# Reshaping a nanobody against a putative quinol monooxygenase

The starting design is a nanobody that rests its CDR2 loop against the helices of its target, a putative quinol monooxygenase from Altererythrobacter, and its CDR3 along a neighbouring strand.

Target sequence: MIIVMGYIGLPAAEQDKAMEAISALVSATRQEVGCISYSFARDLLDPDIVRISEEWASEDALKAHGQQPHMAEFGKVAATLGITARALNRYVAGDGVPI

Starting nanobody: QVQLQESGGGSVQAGGSLRLSCVASGSTSGINDMDWYRQAPGKQRELVAGIWSEYFLVYGDFVKGRFTISRDNAKNTVYLQMDSLKPEDTAVYYCAADQQLSRDDVYRYWGHGTQVTVSS

Predicted complex (target, then binder):
Amino acid sequence: MIIVMGYIGLPAAEQDKAMEAISALVSATRQEVGCISYSFARDLLDPDIVRISEEWASEDALKAHGQQPHMAEFGKVAATLGITARALNRYVAGDGVPI
Amino acid sequence: QVQLQESGGGSVQAGGSLRLSCVASGSTSGINDMDWYRQAPGKQRELVAGIWSEYFLVYGDFVKGRFTISRDNAKNTVYLQMDSLKPEDTAVYYCAADQQLSRDDVYRYWGHGTQVTVSS
Repeated sequence: MIIVMGYIGLPAAEQDKAMEAISALVSATRQEVGCISYSFARDLLDPDIVRISEEWASEDALKAHGQQPHMAEFGKVAATLGITARALNRYVAGDGVPI
Repeated sequence: QVQLQESGGGSVQAGGSLRLSCVASGSTSGINDMDWYRQAPGKQRELVAGIWSEYFLVYGDFVKGRFTISRDNAKNTVYLQMDSLKPEDTAVYYCAADQQLSRDDVYRYWGHGTQVTVSS
């Protein structure tokens, strides 16, 4: 399993503009083969940070995700946003265990 | 620190092609994202293309499939293949890179730019 987690810097003033595009991206991504979970969330303590969390069944599933039409559509919107930082990592992980 | 050096700019006739290159040197560990921006005189700098986390390609709307970004991780090099060039593509093209040193330490670096001139 692959975990992706981190954040982007997205000025609070740009977030409303991005909301429809983010909703479309998340909804379509959750239907992809090998997508276990996919979420964007506002950081409660830093209004200019959007936290991203993803779980993918395999490296191939994550690679295929980068090639989806909804990723290309979001990329067009992302190009117009004032994204200030991108800090994402991927991790090879075993099965999750409830804690 | 990271230094970025662009090359491959120049003059070309409309409809022509150019391939830009950007080599990252110095302390390059943690460079996850590389981008191309452009700036024409009197205009704001705009994103042309980005390759983010190896899996996510971003293109400015004006690109319309004419440009392709690619990356050679072994050479710390990002490329921009520019086809079907138009006079409105005339600008200085800048390479940018984001380096993540820790979960909370992210730095952005810029190249000095390379001129692209497209004549009618």

Numbering runs sequentially along each chain, without an antibody scheme. Binder W52, Y55 and F56 lie against the helical face, while binder D33, D35 and D98 form salt bridges with target R86 on the strand.

All structures and outcomes here are model predictions, untested by experiment. Each mutant is compared with the parent sequence, the best design so far, and its swaps are carried forward only if it ranks higher.

## The helical face and the strand beside it

Binder F56 touches target M71, F74 and G75, and binder V58 touches target G75 and A79. What follows from F56I with V58R?

Prediction: The mutant scores far below the parent sequence and finds no reliable pose. Losing a flat ring or crowding a long, charged chain against small residues could each be responsible.

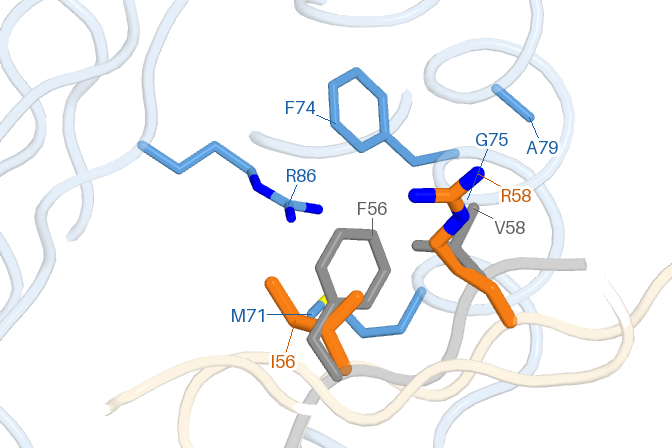
F56I and V58R near target M71, F74, G75 and A79, with old side chains gray, new ones orange and target residues blue. In every panel, a dashed line is a polar contact in that particular model; the description keeps to bonds found in a majority of the models.

In CDR3, D98 pairs with target R86. What does D98M do?

Prediction: The modelled interface improves, and the swap is kept. M98 and binder V106 now contact target A85, although F56 loses target F74. Nonpolar contact along the strand seems worth more than this salt bridge.

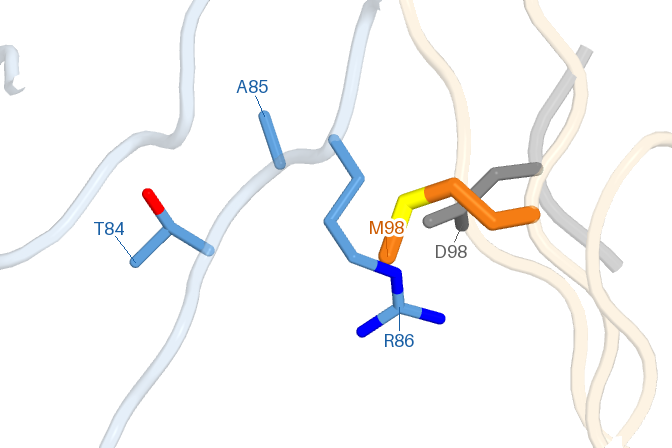
D98M beside target T84, A85 and R86.

Binder Y55 now lies against target L62 and G66. How does Y55W compare?

Prediction: It ranks about level. W55 retains only target G66, and binder E54 loses a salt bridge to target R90. The larger ring brings no evident advantage.

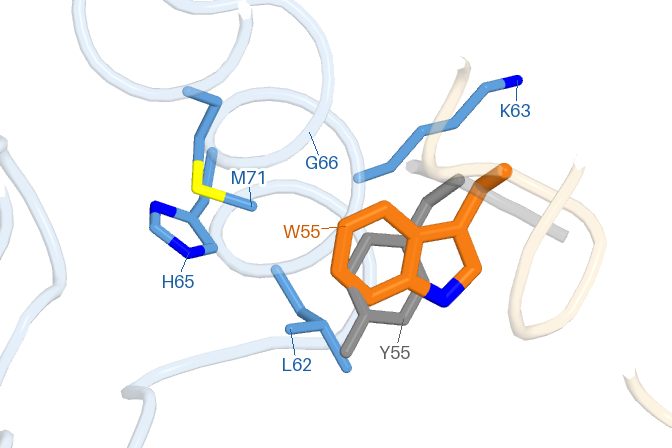
Y55W near target L62, K63 and G66.

With F56 currently touching target M71, what if Y55W is paired with F56Y?

Prediction: The pair underperforms in silico. W55 meets target L62, K63 and R90, while Y56 shifts to target H65 and G66. The E54 salt bridge disappears, as does a backbone hydrogen bond from binder R103 to target Y7. Since Y55W alone is neutral, F56Y seems unhelpful in this setting.

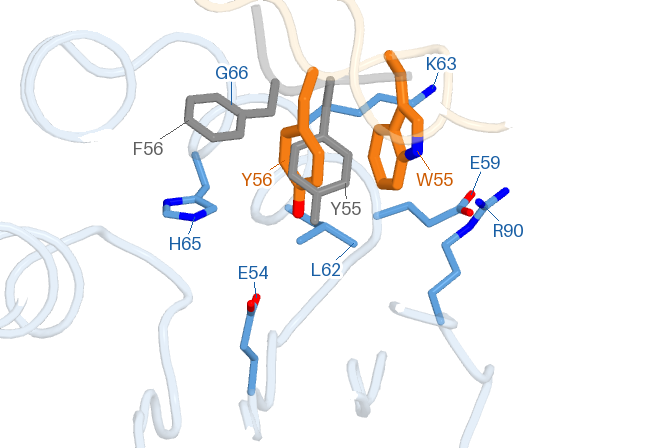
Y55W and F56Y among target L62, K63, H65, G66 and R90.

What if Y55W instead accompanies D105S and Y107V, at CDR3 positions with no steady hold on the target?

Prediction: This mutant ranks higher and becomes the parent sequence. W55 touches target L62, S105 grazes target Y7, and V107 stays free. Binder S53 gains a hydrogen bond to target R86, while Q100 and R103 each lose one. The contacts do not explain the gain or single out a swap.

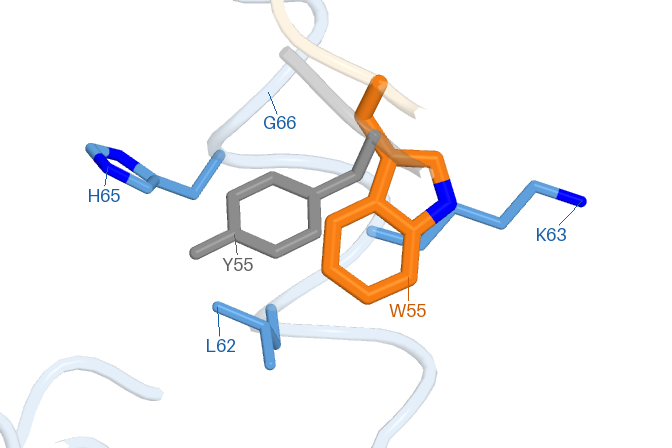
Y55W near target L62, K63 and G66.

Binder F56 again covers target M71, F74 and G75. What comes of F56V?

Prediction: The modelled interface deteriorates. V56 reaches only target M71, and binder W52 loses target I83. Valine is probably too short to cover this patch.

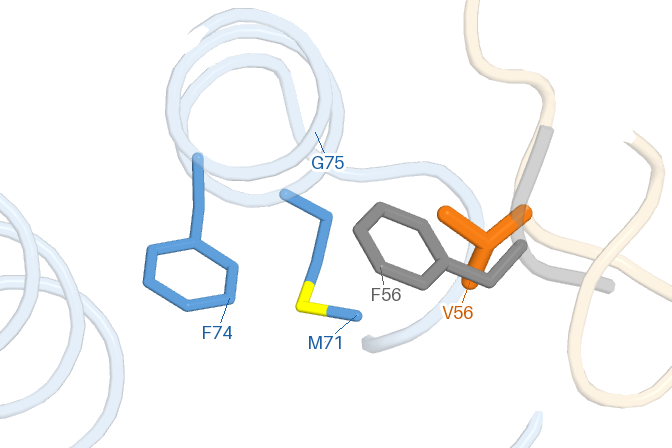
F56V facing target M71, F74 and G75.

N32, in CDR1, has no lasting target contact. How does N32Q fare together with F56Y on that same helical patch?

Prediction: Together they are expected to help, and both are kept. Q32 reaches target A87 and hydrogen-bonds to the backbone of L88. Y56 rests on target G66 and M71 and hydrogen-bonds to the backbone of M71 and G75. Either set of bonds could contribute, and the earlier F56Y result suggests that context matters.

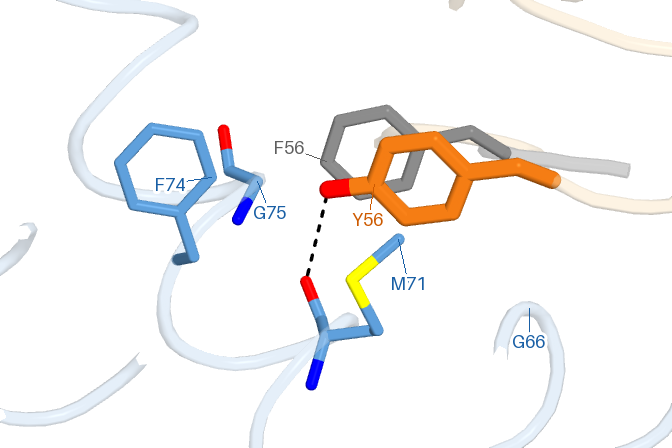
F56Y among target G66, M71, F74 and G75.

## Around the rim

Binder Y59 skims target G75 and K76, while binder R103 touches target N89 and hydrogen-bonds to Y91. What about Y59H with R103N?

Prediction: The mutant ranks lower. Both new residues only brush the target, and binder D61 loses contact with target K76. Asparagine may lack arginine's reach, but the swaps cannot be separated.

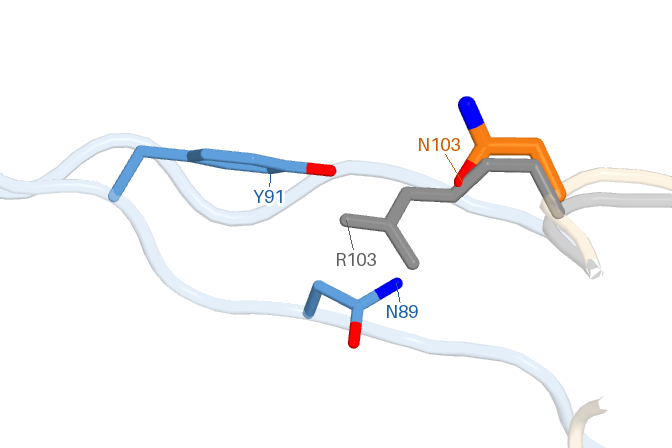
R103N beside target N89 and Y91.

Binder Q32 bonds to the target backbone at L88, and Y56 does so at M71 and G75. What happens with Q32V and Y56Q?

Prediction: The pair falls far below the parent sequence. V32 merely grazes target R86, and Q56 grazes target M71 and G75. Losing the hydrogen bonds at both sites, along with the ring, is the likely cost.

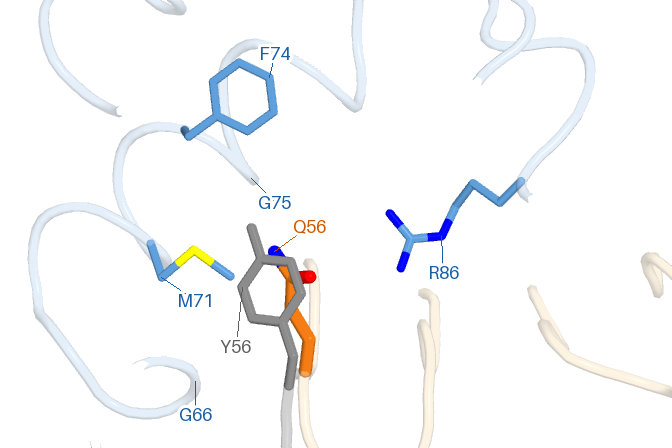
Y56Q near target G66, M71 and G75.

Binder T28, in CDR1, makes no steady target contact. Does T28I register?

Prediction: The ranking is essentially unchanged. I28 also stays clear of the target, so its greasier side chain presumably has nothing to act on.

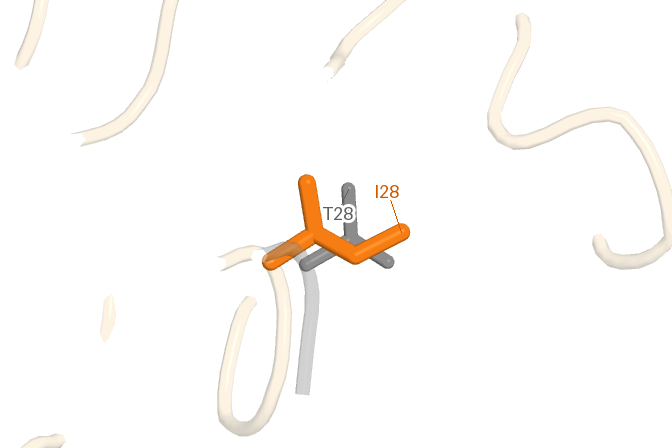
T28I, with no target residue close enough to draw.

## CDR2 and its neighbours

Binder W52 lies against target A78 and R86, with a backbone hydrogen bond to the latter. How does W52E fare?

Prediction: It underperforms badly in silico, with no trustworthy pose. Glutamate could in principle pair with arginine, but probably cannot replace the indole's broad surface.

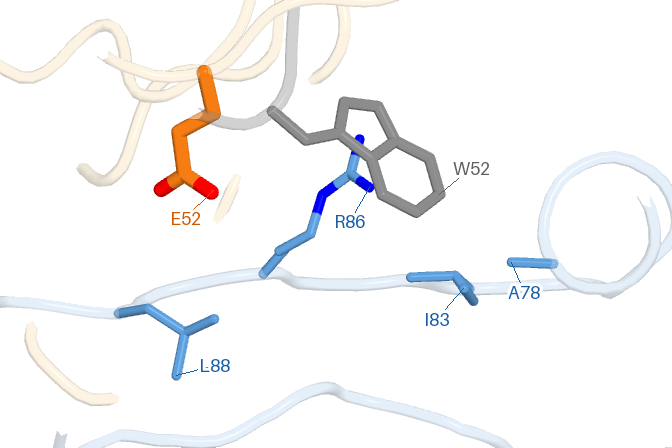
W52E among target A78, I83, R86 and L88.

Binder W55 now spans target E59, L62, K63 and R90, with a backbone hydrogen bond to Q67. What does W55G do?

Prediction: The modelled interface deteriorates sharply. G55 holds no steady contact, and neighbouring Y56 loses target G66. Glycine removes the ring and may also loosen the loop.

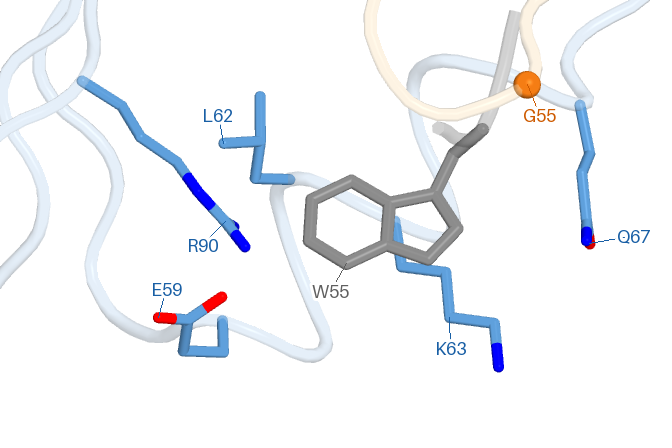
W55G near target E59, L62, K63 and R90.

Binder Q100 touches target A87 and hydrogen-bonds to N89. What if Q100H joins W55A at that helical site?

Prediction: The mutant ranks much lower, and its placement is uncertain. Losing the ring fits the glycine result, though Q100H may add to the damage.

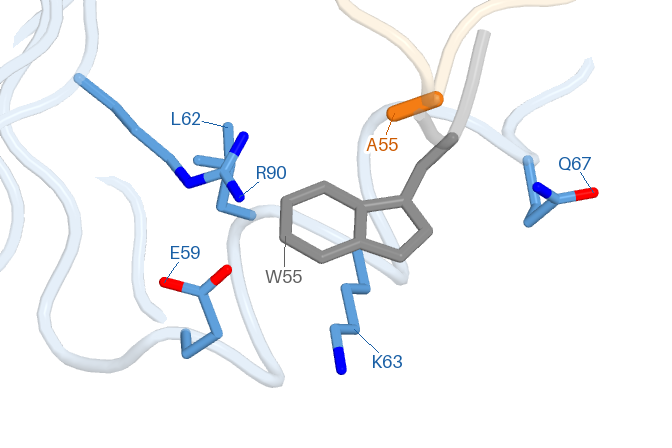
W55A facing target E59, L62, K63 and R90.

Binder E54 forms a salt bridge with target R90. What about E54T together with W55Y and Q100I, at the two sites just described?

Prediction: The trio scores far below the parent sequence and has no dependable pose. Position 55 stays aromatic, so suspicion falls on the polar contacts that E54 and Q100 supplied, though neither swap is isolated.

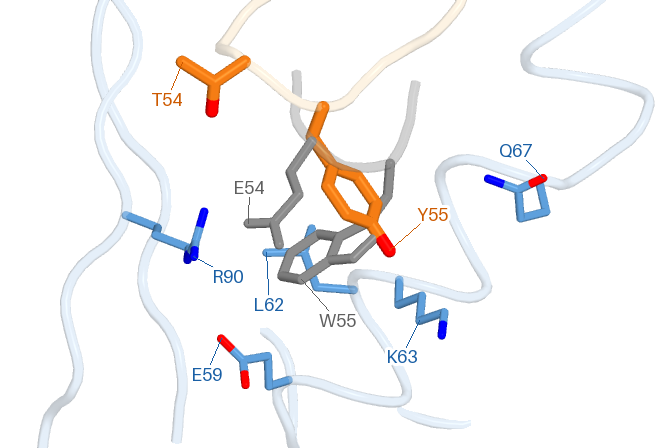
W55Y and E54T, laid onto the earlier design's pose, near target E59, L62, K63 and R90.

Binder Y56 bonds to the target's helical backbone, R103 to target Y91, and R108 to the backbone of target I83. What comes of Y56K, R103K and R108P?

Prediction: They are expected to hurt severely, leaving the pose unresolved. Three hydrogen-bonding groups change at once, and proline may distort CDR3, so no single cause stands out.

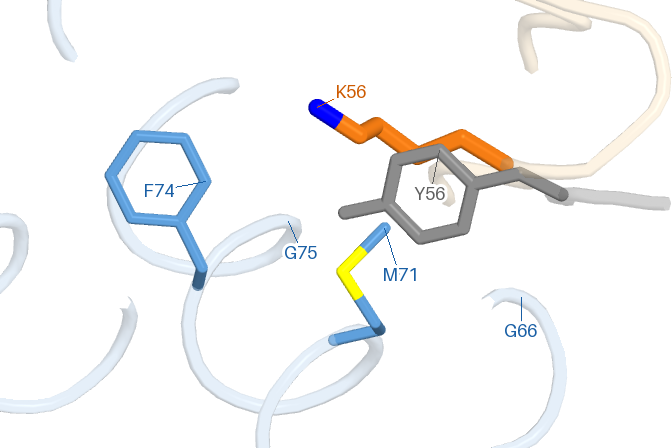
Y56K near target G66, M71, F74 and G75.

Return to binder W52, against target A78 and R86. How does the uncharged swap W52Q compare?

Prediction: It too ranks far lower, without a settled pose. Since glutamine and glutamate both fare poorly, the missing ring is a likelier cause than charge.

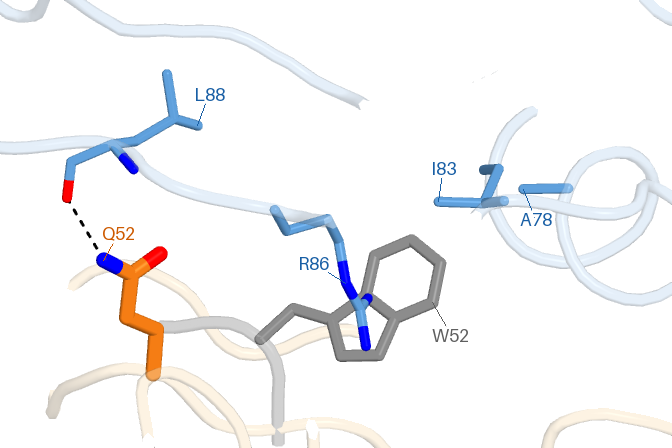
W52Q among target A78, I83, R86 and L88.

## The strand arginine and the helix edge

In CDR1, D33 forms a salt bridge with target R86. What is the effect of D33T?

Prediction: The mutant outperforms the parent sequence in silico and replaces it. T33 rests against target R86. Binder Q32 gains contact with R86 and a hydrogen bond to target N89, and M98 reaches target T84, while V106 loses target A87. A small neutral residue may let the loops settle more closely around the arginine.

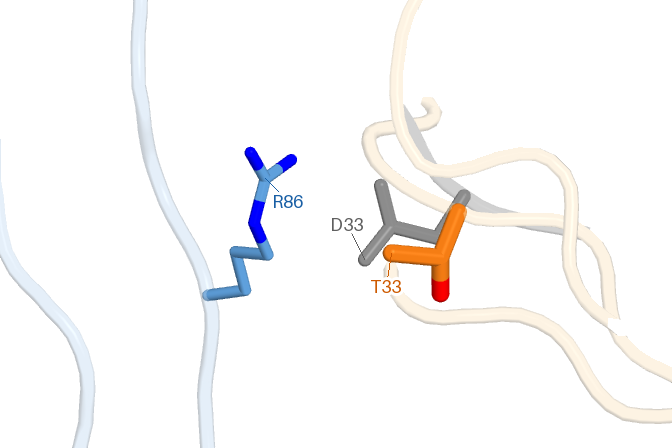
D33T beside target R86.

Binder W55 still covers target E59, L62, K63 and R90. What does W55Y do alone?

Prediction: The two score about alike, so tryptophan stays. Y55 keeps target E59, L62 and K63 and hydrogen-bonds to E59, but binder E54 now sits near that like charge. These effects may offset each other.

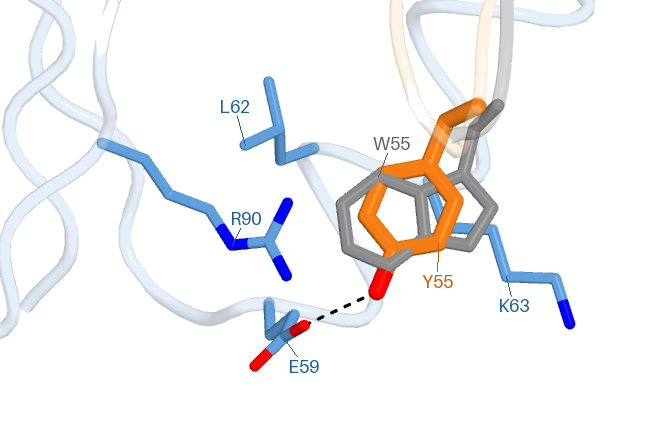
W55Y near target E59, L62, K63 and R90.

## What this target wants

The best design carries N32Q, D33T, Y55W, F56Y, D98M, D105S and Y107V. It ranks far above the start, with a confidently predicted interface.

Final nanobody: QVQLQESGGGSVQAGGSLRLSCVASGSTSGIQTMDWYRQAPGKQRELVAGIWSEWYLVYGDFVKGRFTISRDNAKNTVYLQMDSLKPEDTAVYYCAAMQQLSRDSVVRYWGHGTQVTVSS

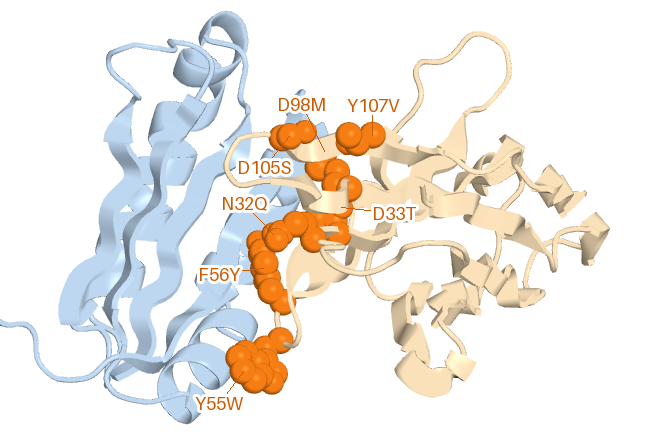
The final complex, with the target pale blue, the binder pale orange and side chains that differ from the start as orange spheres.

The predictions favor three aromatic residues in the binder's CDR2: tryptophan at 52 against target A78, I83 and R86, tryptophan or tyrosine at 55 over target L62 and K63, and a ring at 56 beside target M71. Tyrosine at 56 adds backbone hydrogen bonds, though its benefit appears only alongside N32Q.

Around target R86, they favor close, neutral contact from threonine at binder 33 and methionine at 98 over the original aspartates. Binder Q32 and Q100 hydrogen-bond along the strand, and binder E54 pairs with target R90; these look worth preserving, although none is tested alone.

Above all, the predictions argue against trading the CDR2 rings for small or flexible polar side chains, or assuming that a salt bridge to target R86 is the best use of a position.